# Substitutions in a minibinder against a Rotaria homeobox protein

The target is a homeobox domain-containing protein from Rotaria magnacalcarata, possibly a single domain of it.

Target sequence: MDYYYTSCEFFTQCATVTLRVYLEITNVEKKLTDEQVQYLHEYYTMNQIPEPIEIDAIAKHWNIDDFDLSNWFFSRYMIDRAVEQRRFEAKRIAA

Starting binder sequence: MNKRVRRLKRRIRKFLKILRKEARMLSDFLERVAKNGSSVSPEVVEAVKVERDFTILEIEFLERMV

Predicted starting complex, target first:
């Protein structure tokens, strides 16, 4: 099996999944102010997998759909998982 | 239990039901290809595997929230 060809196909598939996740984040962020978006990114840095009660508290404070917030946190988490998987494959290929 | 939190968990469980159905459909497709072969290209089969794996990761994340 051509090592370079397989590597390119894998990275292309990872890029496609990452793009879908970025689009899902954008759909939620369209409903938020810039200050709210900045708060979510900072919140995620400190707590990547918030409990449902935490999501509810934020949604209540901002009067927004808590399911949208759960989708934002899921998608943000999946970005890190996709990036980590790409780094694993890059190391495996270079070894 | 907070009523809003209970409602959020219920919405997540409904979504999980959909995702589990999708994961089963993708797995069934992959099993048929492996058993019987297919006219579907290897690139499409690999894309379905990636989609199945992504769906499983989503399920695992959401199961931690309910």
């Amino acid at each position: 099996m051509d090592y370079y060809y397989t590597s390119c196909e894998f990275f292309t598939q990872c890029a496609t999944v990452t793009l879908r996740v970025y689009l899902e984040i954008t759909n939620v962020e369209k409903k938020l102010t810039d200050e709210q978006v900045q708060y979510l990114h900072e919140y995620y840095t400190m707590n990547q997998i918030p409990e449902p009660i935490e999501i509810d508290a934020i949604a209540k404070h901002w009067n927004i759909d808590d399911f949208d917030l759960s989708n934002w946190f899921f998608s943000r988490y999946m970005i890190d998982r996709a990036v980590e998987q790409r780094r694993f494959e890059a190391k495996r290929i270079a070894a | 239990m907070n009523k809003r939190v209970r409602r959020l968990k219920r919405r997540i469980r409904k979504f999980l039901k959909i995702l589990r159905k999708e994961a089963r459909m993708l797995s069934d497709f992959l099993e048929r290809v492996a058993k019987n072969g297919s006219s579907v290209s290897p690139e499409v089969v690999e894309a379905v595997k990636v989609e199945r794996d992504f769906t499983i990761l989503e399920i695992e994340f959401l199961e931690r929230m309910v």

All structures are computed, and every statement about binding is a prediction from a modeled interface, not a measurement.

(1) The first design combines R4K in the binder's first helix with E58I in its second. The starting binder has no reliable pose on the target, so neither original residue has assignable contacts. Predicted affinity decreases. The variant cannot be placed with confidence either, leaving no structural explanation, and the starting sequence remains the running best.

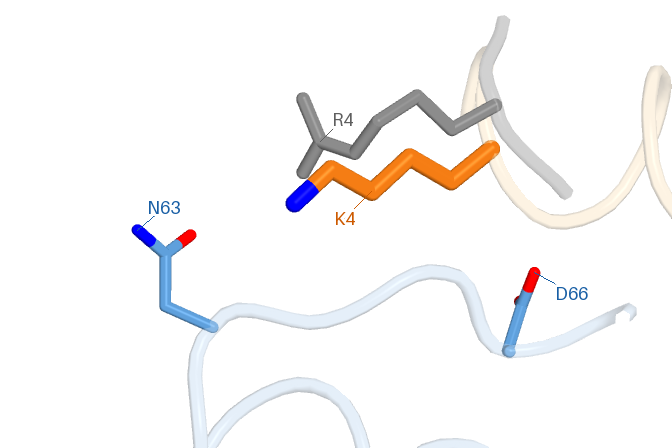
R4K near target N63 and D66, with the old binder laid onto the new pose; close-ups show old side chains in gray, new ones in orange and target residues in blue. Each close-up shows one of several predicted models, with close polar atoms joined by dashes; a bond that most other predictions lack is treated as absent in the text.

(2) R11Y replaces a positively charged residue of the first helix, again without known contacts, with an aromatic one. The design is predicted to bind more weakly. Its placement is still uncertain, so the loss cannot be traced to any interaction, and R11 is kept.

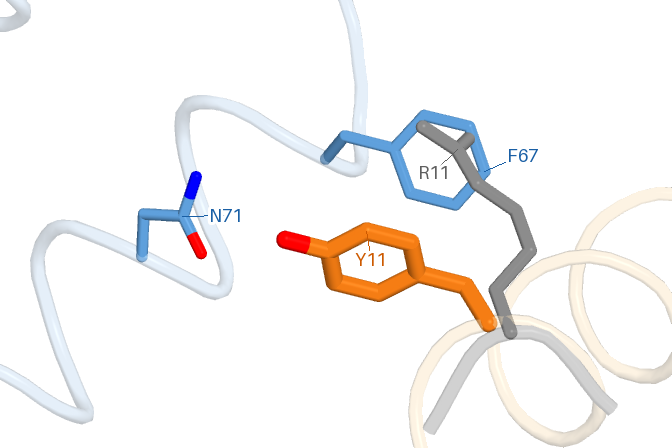
R11Y near target F67 and N71, with the old binder laid onto the new pose.

(3) L8Y puts a larger, aromatic side chain in the first helix, where the leucine has no defined partner. The result is a predicted gain. The binder now adopts a credible pose, with Y8 lying against target P52, I55, D66, F67 and S70 and forming a hydrogen bond to S70. The broad ring probably anchors the helix by covering more of this patch than leucine can. This design becomes the running best.

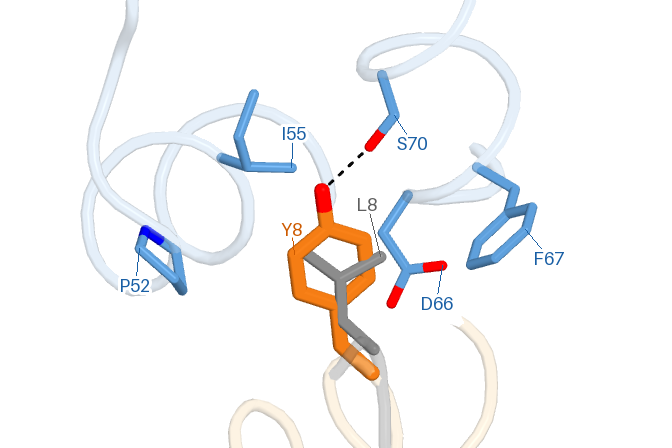
L8Y with target P52, I55, D66, F67 and S70.

(4) F54Y and E58R both alter the second helix. Binder F54 contacts target V17, R20, F74 and M78, while binder E58 touches only target F74. Predicted affinity increases sharply. Y54 keeps the ring's contacts, adds target V21 and hydrogen-bonds to target E24. R58 still meets F74, but also forms a salt bridge with E24 and a hydrogen bond to target N71. Both plausibly help by supplying polar partners beside a hydrophobic patch, although their shares cannot be separated. Both are carried forward.

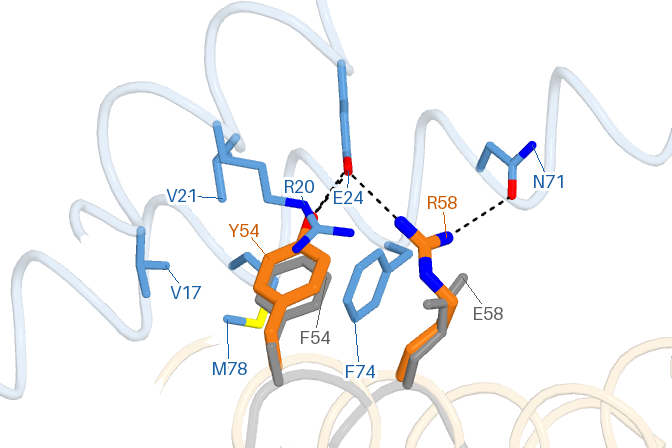
F54Y and E58R with target V17, R20, V21, E24, N71, F74 and M78.

(5) The next design pairs R4I with V50M. Binder R4 lies against target D56 and K60, forming a salt bridge with the first despite the like charge of the second. Binder V50 only grazes target C14 and V17. The design is predicted to bind much worse, and it has no dependable pose. Isoleucine cannot pair with the charge of D56, a likely cost, but the longer methionine may also contribute. Neither is kept.

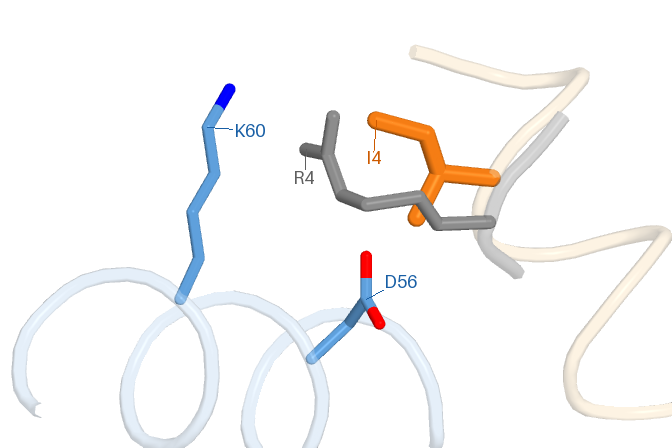
R4I with target D56 and K60.

(6) V5I, R11A and F61L change three interface positions. Binder V5 contacts target P52, I53 and D56; R11 forms salt bridges with target D65 and D66 and rests on target F67; and F61 sits among target I49, F73, F74 and Y77. A large predicted loss follows. The binder can no longer be placed reliably. Removing both the charge that pairs with two aspartates and the ring that meets an aromatic cluster could explain this, with no single substitution identifiable as the cause.

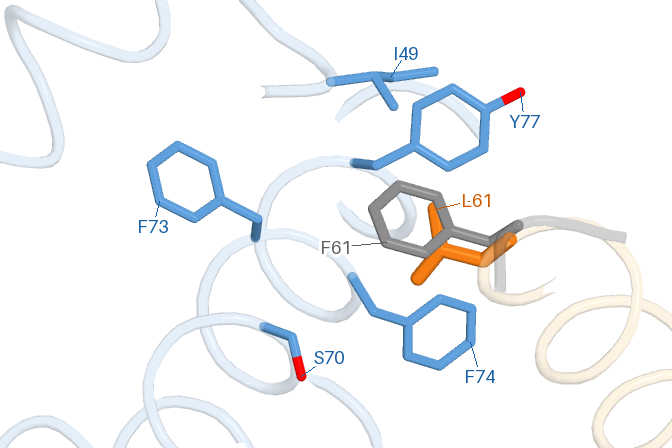
F61L near target I49, S70, F73, F74 and Y77, with the variant laid onto the earlier design's pose.

(7) R11Y returns, now with V44W and Y54K. In the running best, R11 pairs with target D65 and D66, V44 makes no lasting contact, and Y54 covers the patch around target F74 and M78 while bonding to target E24. This design is predicted to bind far more weakly. No trustworthy pose remains. Tyrosine cannot form the salt bridges of R11, and lysine at 54 would replace a ring with a positive charge near target R20; either could be responsible, and the effect of V44W is unknown.

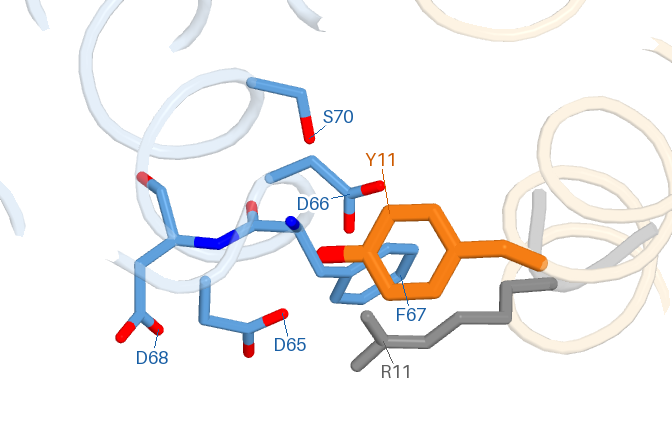
R11Y near target D65, D66, F67, D68 and S70, with the variant laid onto the earlier design's pose.

(8) V5F, Y8I and M65Q are made together. Binder V5 touches target P52, I53 and D56, Y8 touches target P52, I55, D66 and S70, and M65 touches target I55 and S70. Predicted affinity decreases substantially. The binder shifts: F5 has no stable partner, I8 moves onto target P52, I53 and D56, and Q65 meets P52. Binder N2 and R4 also lose contact with D56. A bulkier residue at 5 and a smaller one at 8 may together unseat the first helix, and the design is dropped.

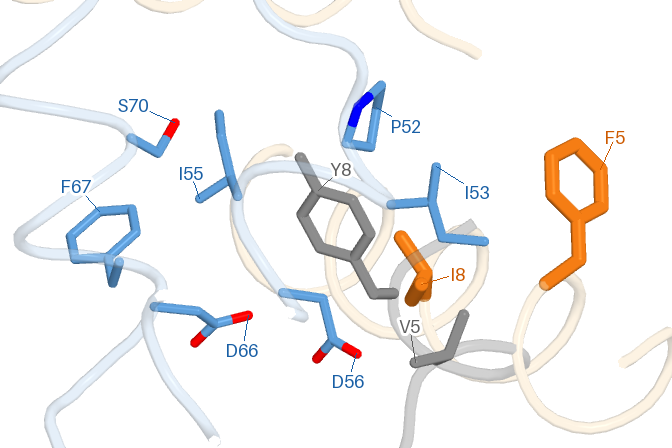
Y8I and V5F with target P52, I53, I55, D56, D66, F67 and S70.

(9) N2T, R11K and F61Y are chemically conservative. Binder N2, in the loop before the first helix, hydrogen-bonds to target D56; R11 pairs with target D65 and D66; and F61 contacts target I49, F73, F74 and Y77. The design is predicted to bind worse. K11 preserves both salt bridges, but T2 merely brushes D56 and Y61 no longer reaches F73. Those two losses are plausible causes, although contacts elsewhere are both gained and lost. The running best is unchanged.

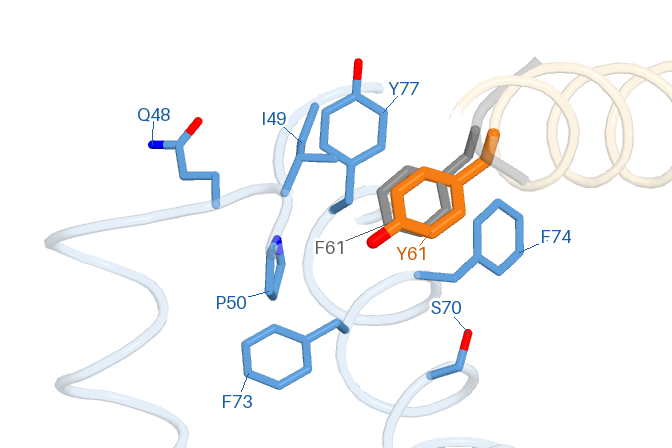
F61Y with target Q48, I49, P50, S70, F73, F74 and Y77.

(10) R11V and I12L alter adjacent binder residues that both rest on target F67, with R11 also bridging to target D65 and D66. The predicted loss is large. The model gives no convincing placement for this variant. As in designs 6 and 7, an uncharged residue at 11 accompanies the loss of the pose, which points toward the salt bridges without excluding a cost from I12L.

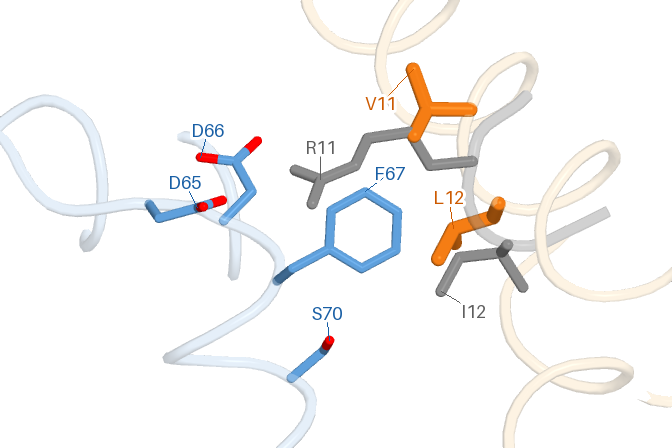
R11V and I12L with target D65, D66, F67 and S70.

(11) I12M and F15V replace two residues, about one helical turn apart, that each contact target F67. The variant is predicted to bind much more weakly. M12 leaves F67 and makes only marginal contact with target S70, while the smaller V15 still touches F67. Poorer coverage of that target ring is a reasonable explanation, and both substitutions are discarded.

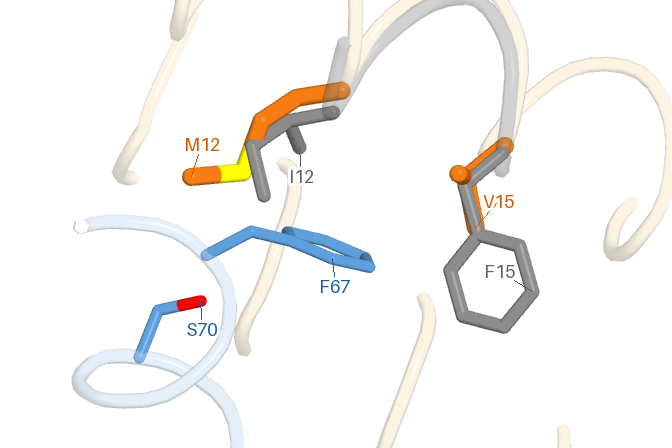
I12M and F15V with target F67 and S70.

(12) E22R reverses a charge in the first helix that has no consistent target contact, and L57T replaces a second-helix leucine lying against target M78 and R81. The design is predicted to bind more tightly. R22 also lacks a steady partner, whereas T57 retains both contacts and adds a hydrogen bond to R81. Binder D53 gains a salt bridge with R81, although binder R58 loses its bridge to target E24. Better polar pairing around R81 may underlie the gain, but T57 is not tested alone. Both substitutions enter the running best.

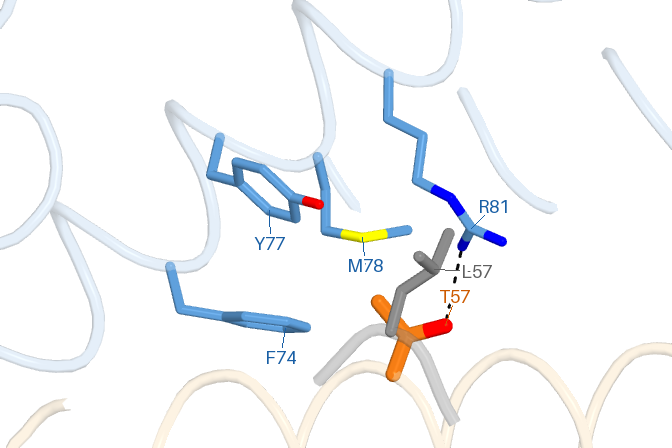
L57T with target F74, Y77, M78 and R81.

(13) Y8F removes the hydroxyl from a binder ring that contacts target P52, I55, D66 and S70, and F15H places a more polar ring where phenylalanine touches target F67. Predicted affinity is essentially unchanged. F8 holds the same contacts and adds F67, and H15 stays on F67. Unless opposing effects cancel, the ring at 8 matters more than its hydroxyl, and position 15 tolerates histidine. The running best stays as it is.

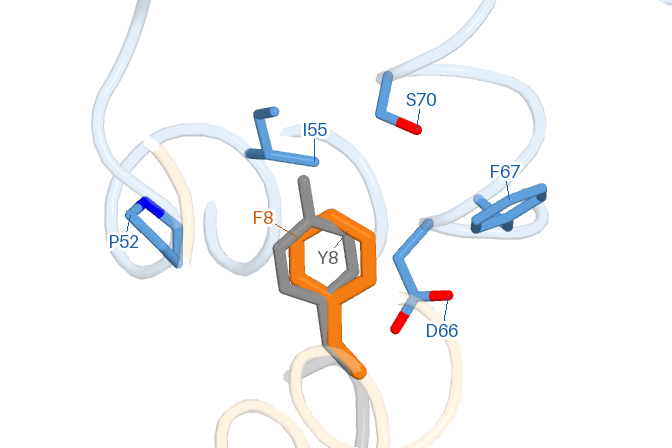
Y8F with target P52, I55, D66, F67 and S70.

(14) This design carries R11W, E43Y and Y54D. Binder R11 pairs with target D65 and D66, E43 has no persistent contact, and Y54 lies against target R20, F74 and M78 while bonding to target E24. Predicted affinity drops steeply. The pose becomes uncertain. Tryptophan offers no charge to the aspartates, and aspartate at 54 would remove the ring while bringing a negative charge near E24. The pattern resembles design 7, and the individual costs again cannot be separated.

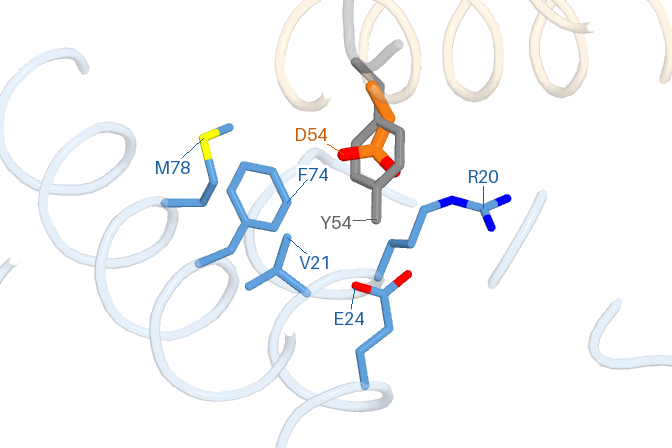
Y54D with target R20, V21, E24, F74 and M78.

(15) F15H is tried again, with I12V and L62F. Binder I12 and F15 both touch target F67, while L62, in the second helix, has no regular contact with the target. The design is predicted to bind better. V12 and H15 remain on F67, and F62 now reaches target F67, S70 and F74. Binder Y8 regains its contact with F67 and its hydrogen bond to S70, while binder M65 leaves target I55 and S70. The added aromatic packing of F62 is a likely contributor, though no design isolates it. All three substitutions join the running best.

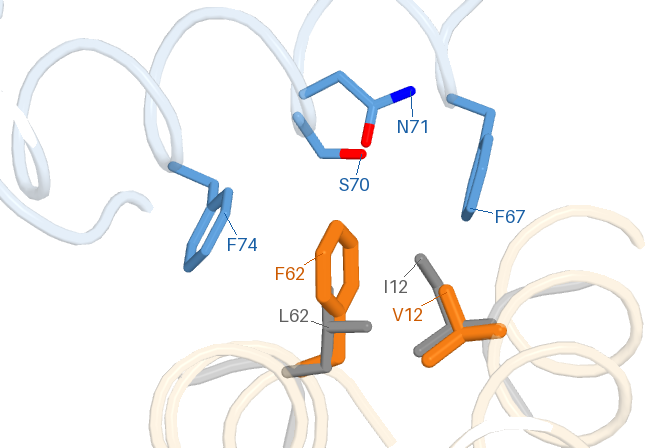
L62F and I12V with target F67, S70, N71 and F74.

(16) R58W and R64H replace two arginines of the second helix. Binder R58 hydrogen-bonds to target N71 and lies against target F74, and R64 touches target I49. The outcome is a large predicted loss. W58 and H64 keep the contacts with F74 and I49, respectively, but the bond to N71 disappears and binder F62 loses target F67. The bulky tryptophan may disturb neighboring packing, and removing two positive charges may also be costly against an acidic target. Both arginines are retained.

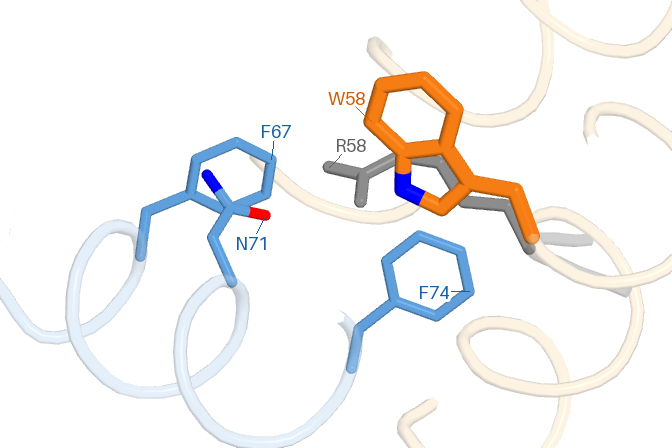
R58W with target F67, N71 and F74.

(17) R11H is combined with F61A. Binder R11 bridges to target D65 and D66 and contacts target F67, while F61 rests on target I49, F73 and F74. The design is predicted to bind far worse. It has no reliable pose. Histidine is short and mostly uncharged at neutral pH, and alanine would leave the aromatic cluster largely uncovered, so the design probably weakens the hold of both helices at once.

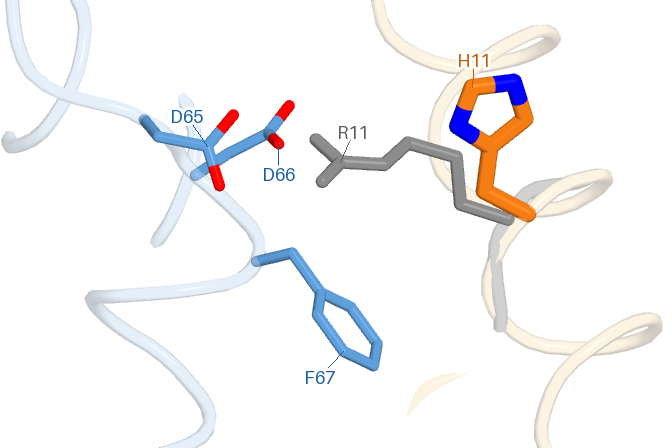
R11H near target D65, D66 and F67, with the variant laid onto the earlier design's pose.

Design 15 is the best overall, carrying L8Y, I12V, F15H, E22R, F54Y, L57T, E58R and L62F. It has a confidently modeled interface and is predicted to bind much more tightly than the starting binder.

Final binder sequence: MNKRVRRYKRRVRKHLKILRKRARMLSDFLERVAKNGSSVSPEVVEAVKVERDYTITRIEFFERMV

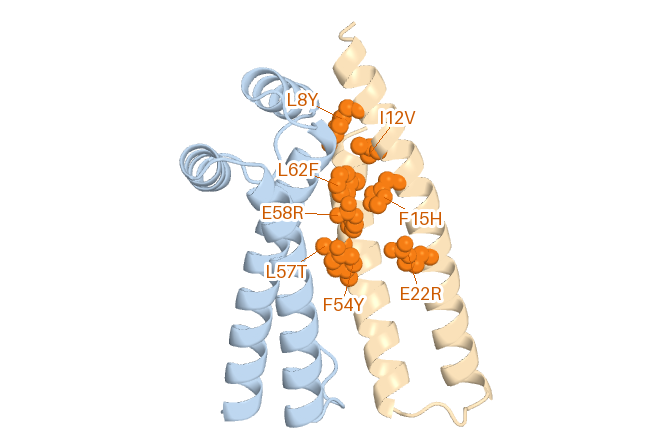
The final complex, with the target in pale blue, the binder in pale orange and side chains that differ from the start as orange spheres.

The predictions favor a binder that covers the target's hydrophobic surface with aromatic rings and pairs with the charges around it. On the first helix, this means a ring at 8, tyrosine or phenylalanine, against target P52, I55 and F67; a long positive side chain at 11 for target D65 and D66; and N2 and R4 facing target D56. The better designs have valine at 5, valine or isoleucine at 12, and phenylalanine or histidine at 15. On the second helix, they have Y54 against target F74 and M78 with a hydrogen bond to E24, T57 and D53 beside target R81, R58 reaching target N71, and phenylalanines at 61 and 62 against the target's F67, F73 and F74.

The predictions disfavor an uncharged residue at 11, a charged residue in place of the ring at 54, a nonaromatic residue at 8 or 61, and added bulk at 5 or tryptophan at 58. Most of these preferences are inferred from designs with several substitutions; only L8Y and R11Y are tested alone.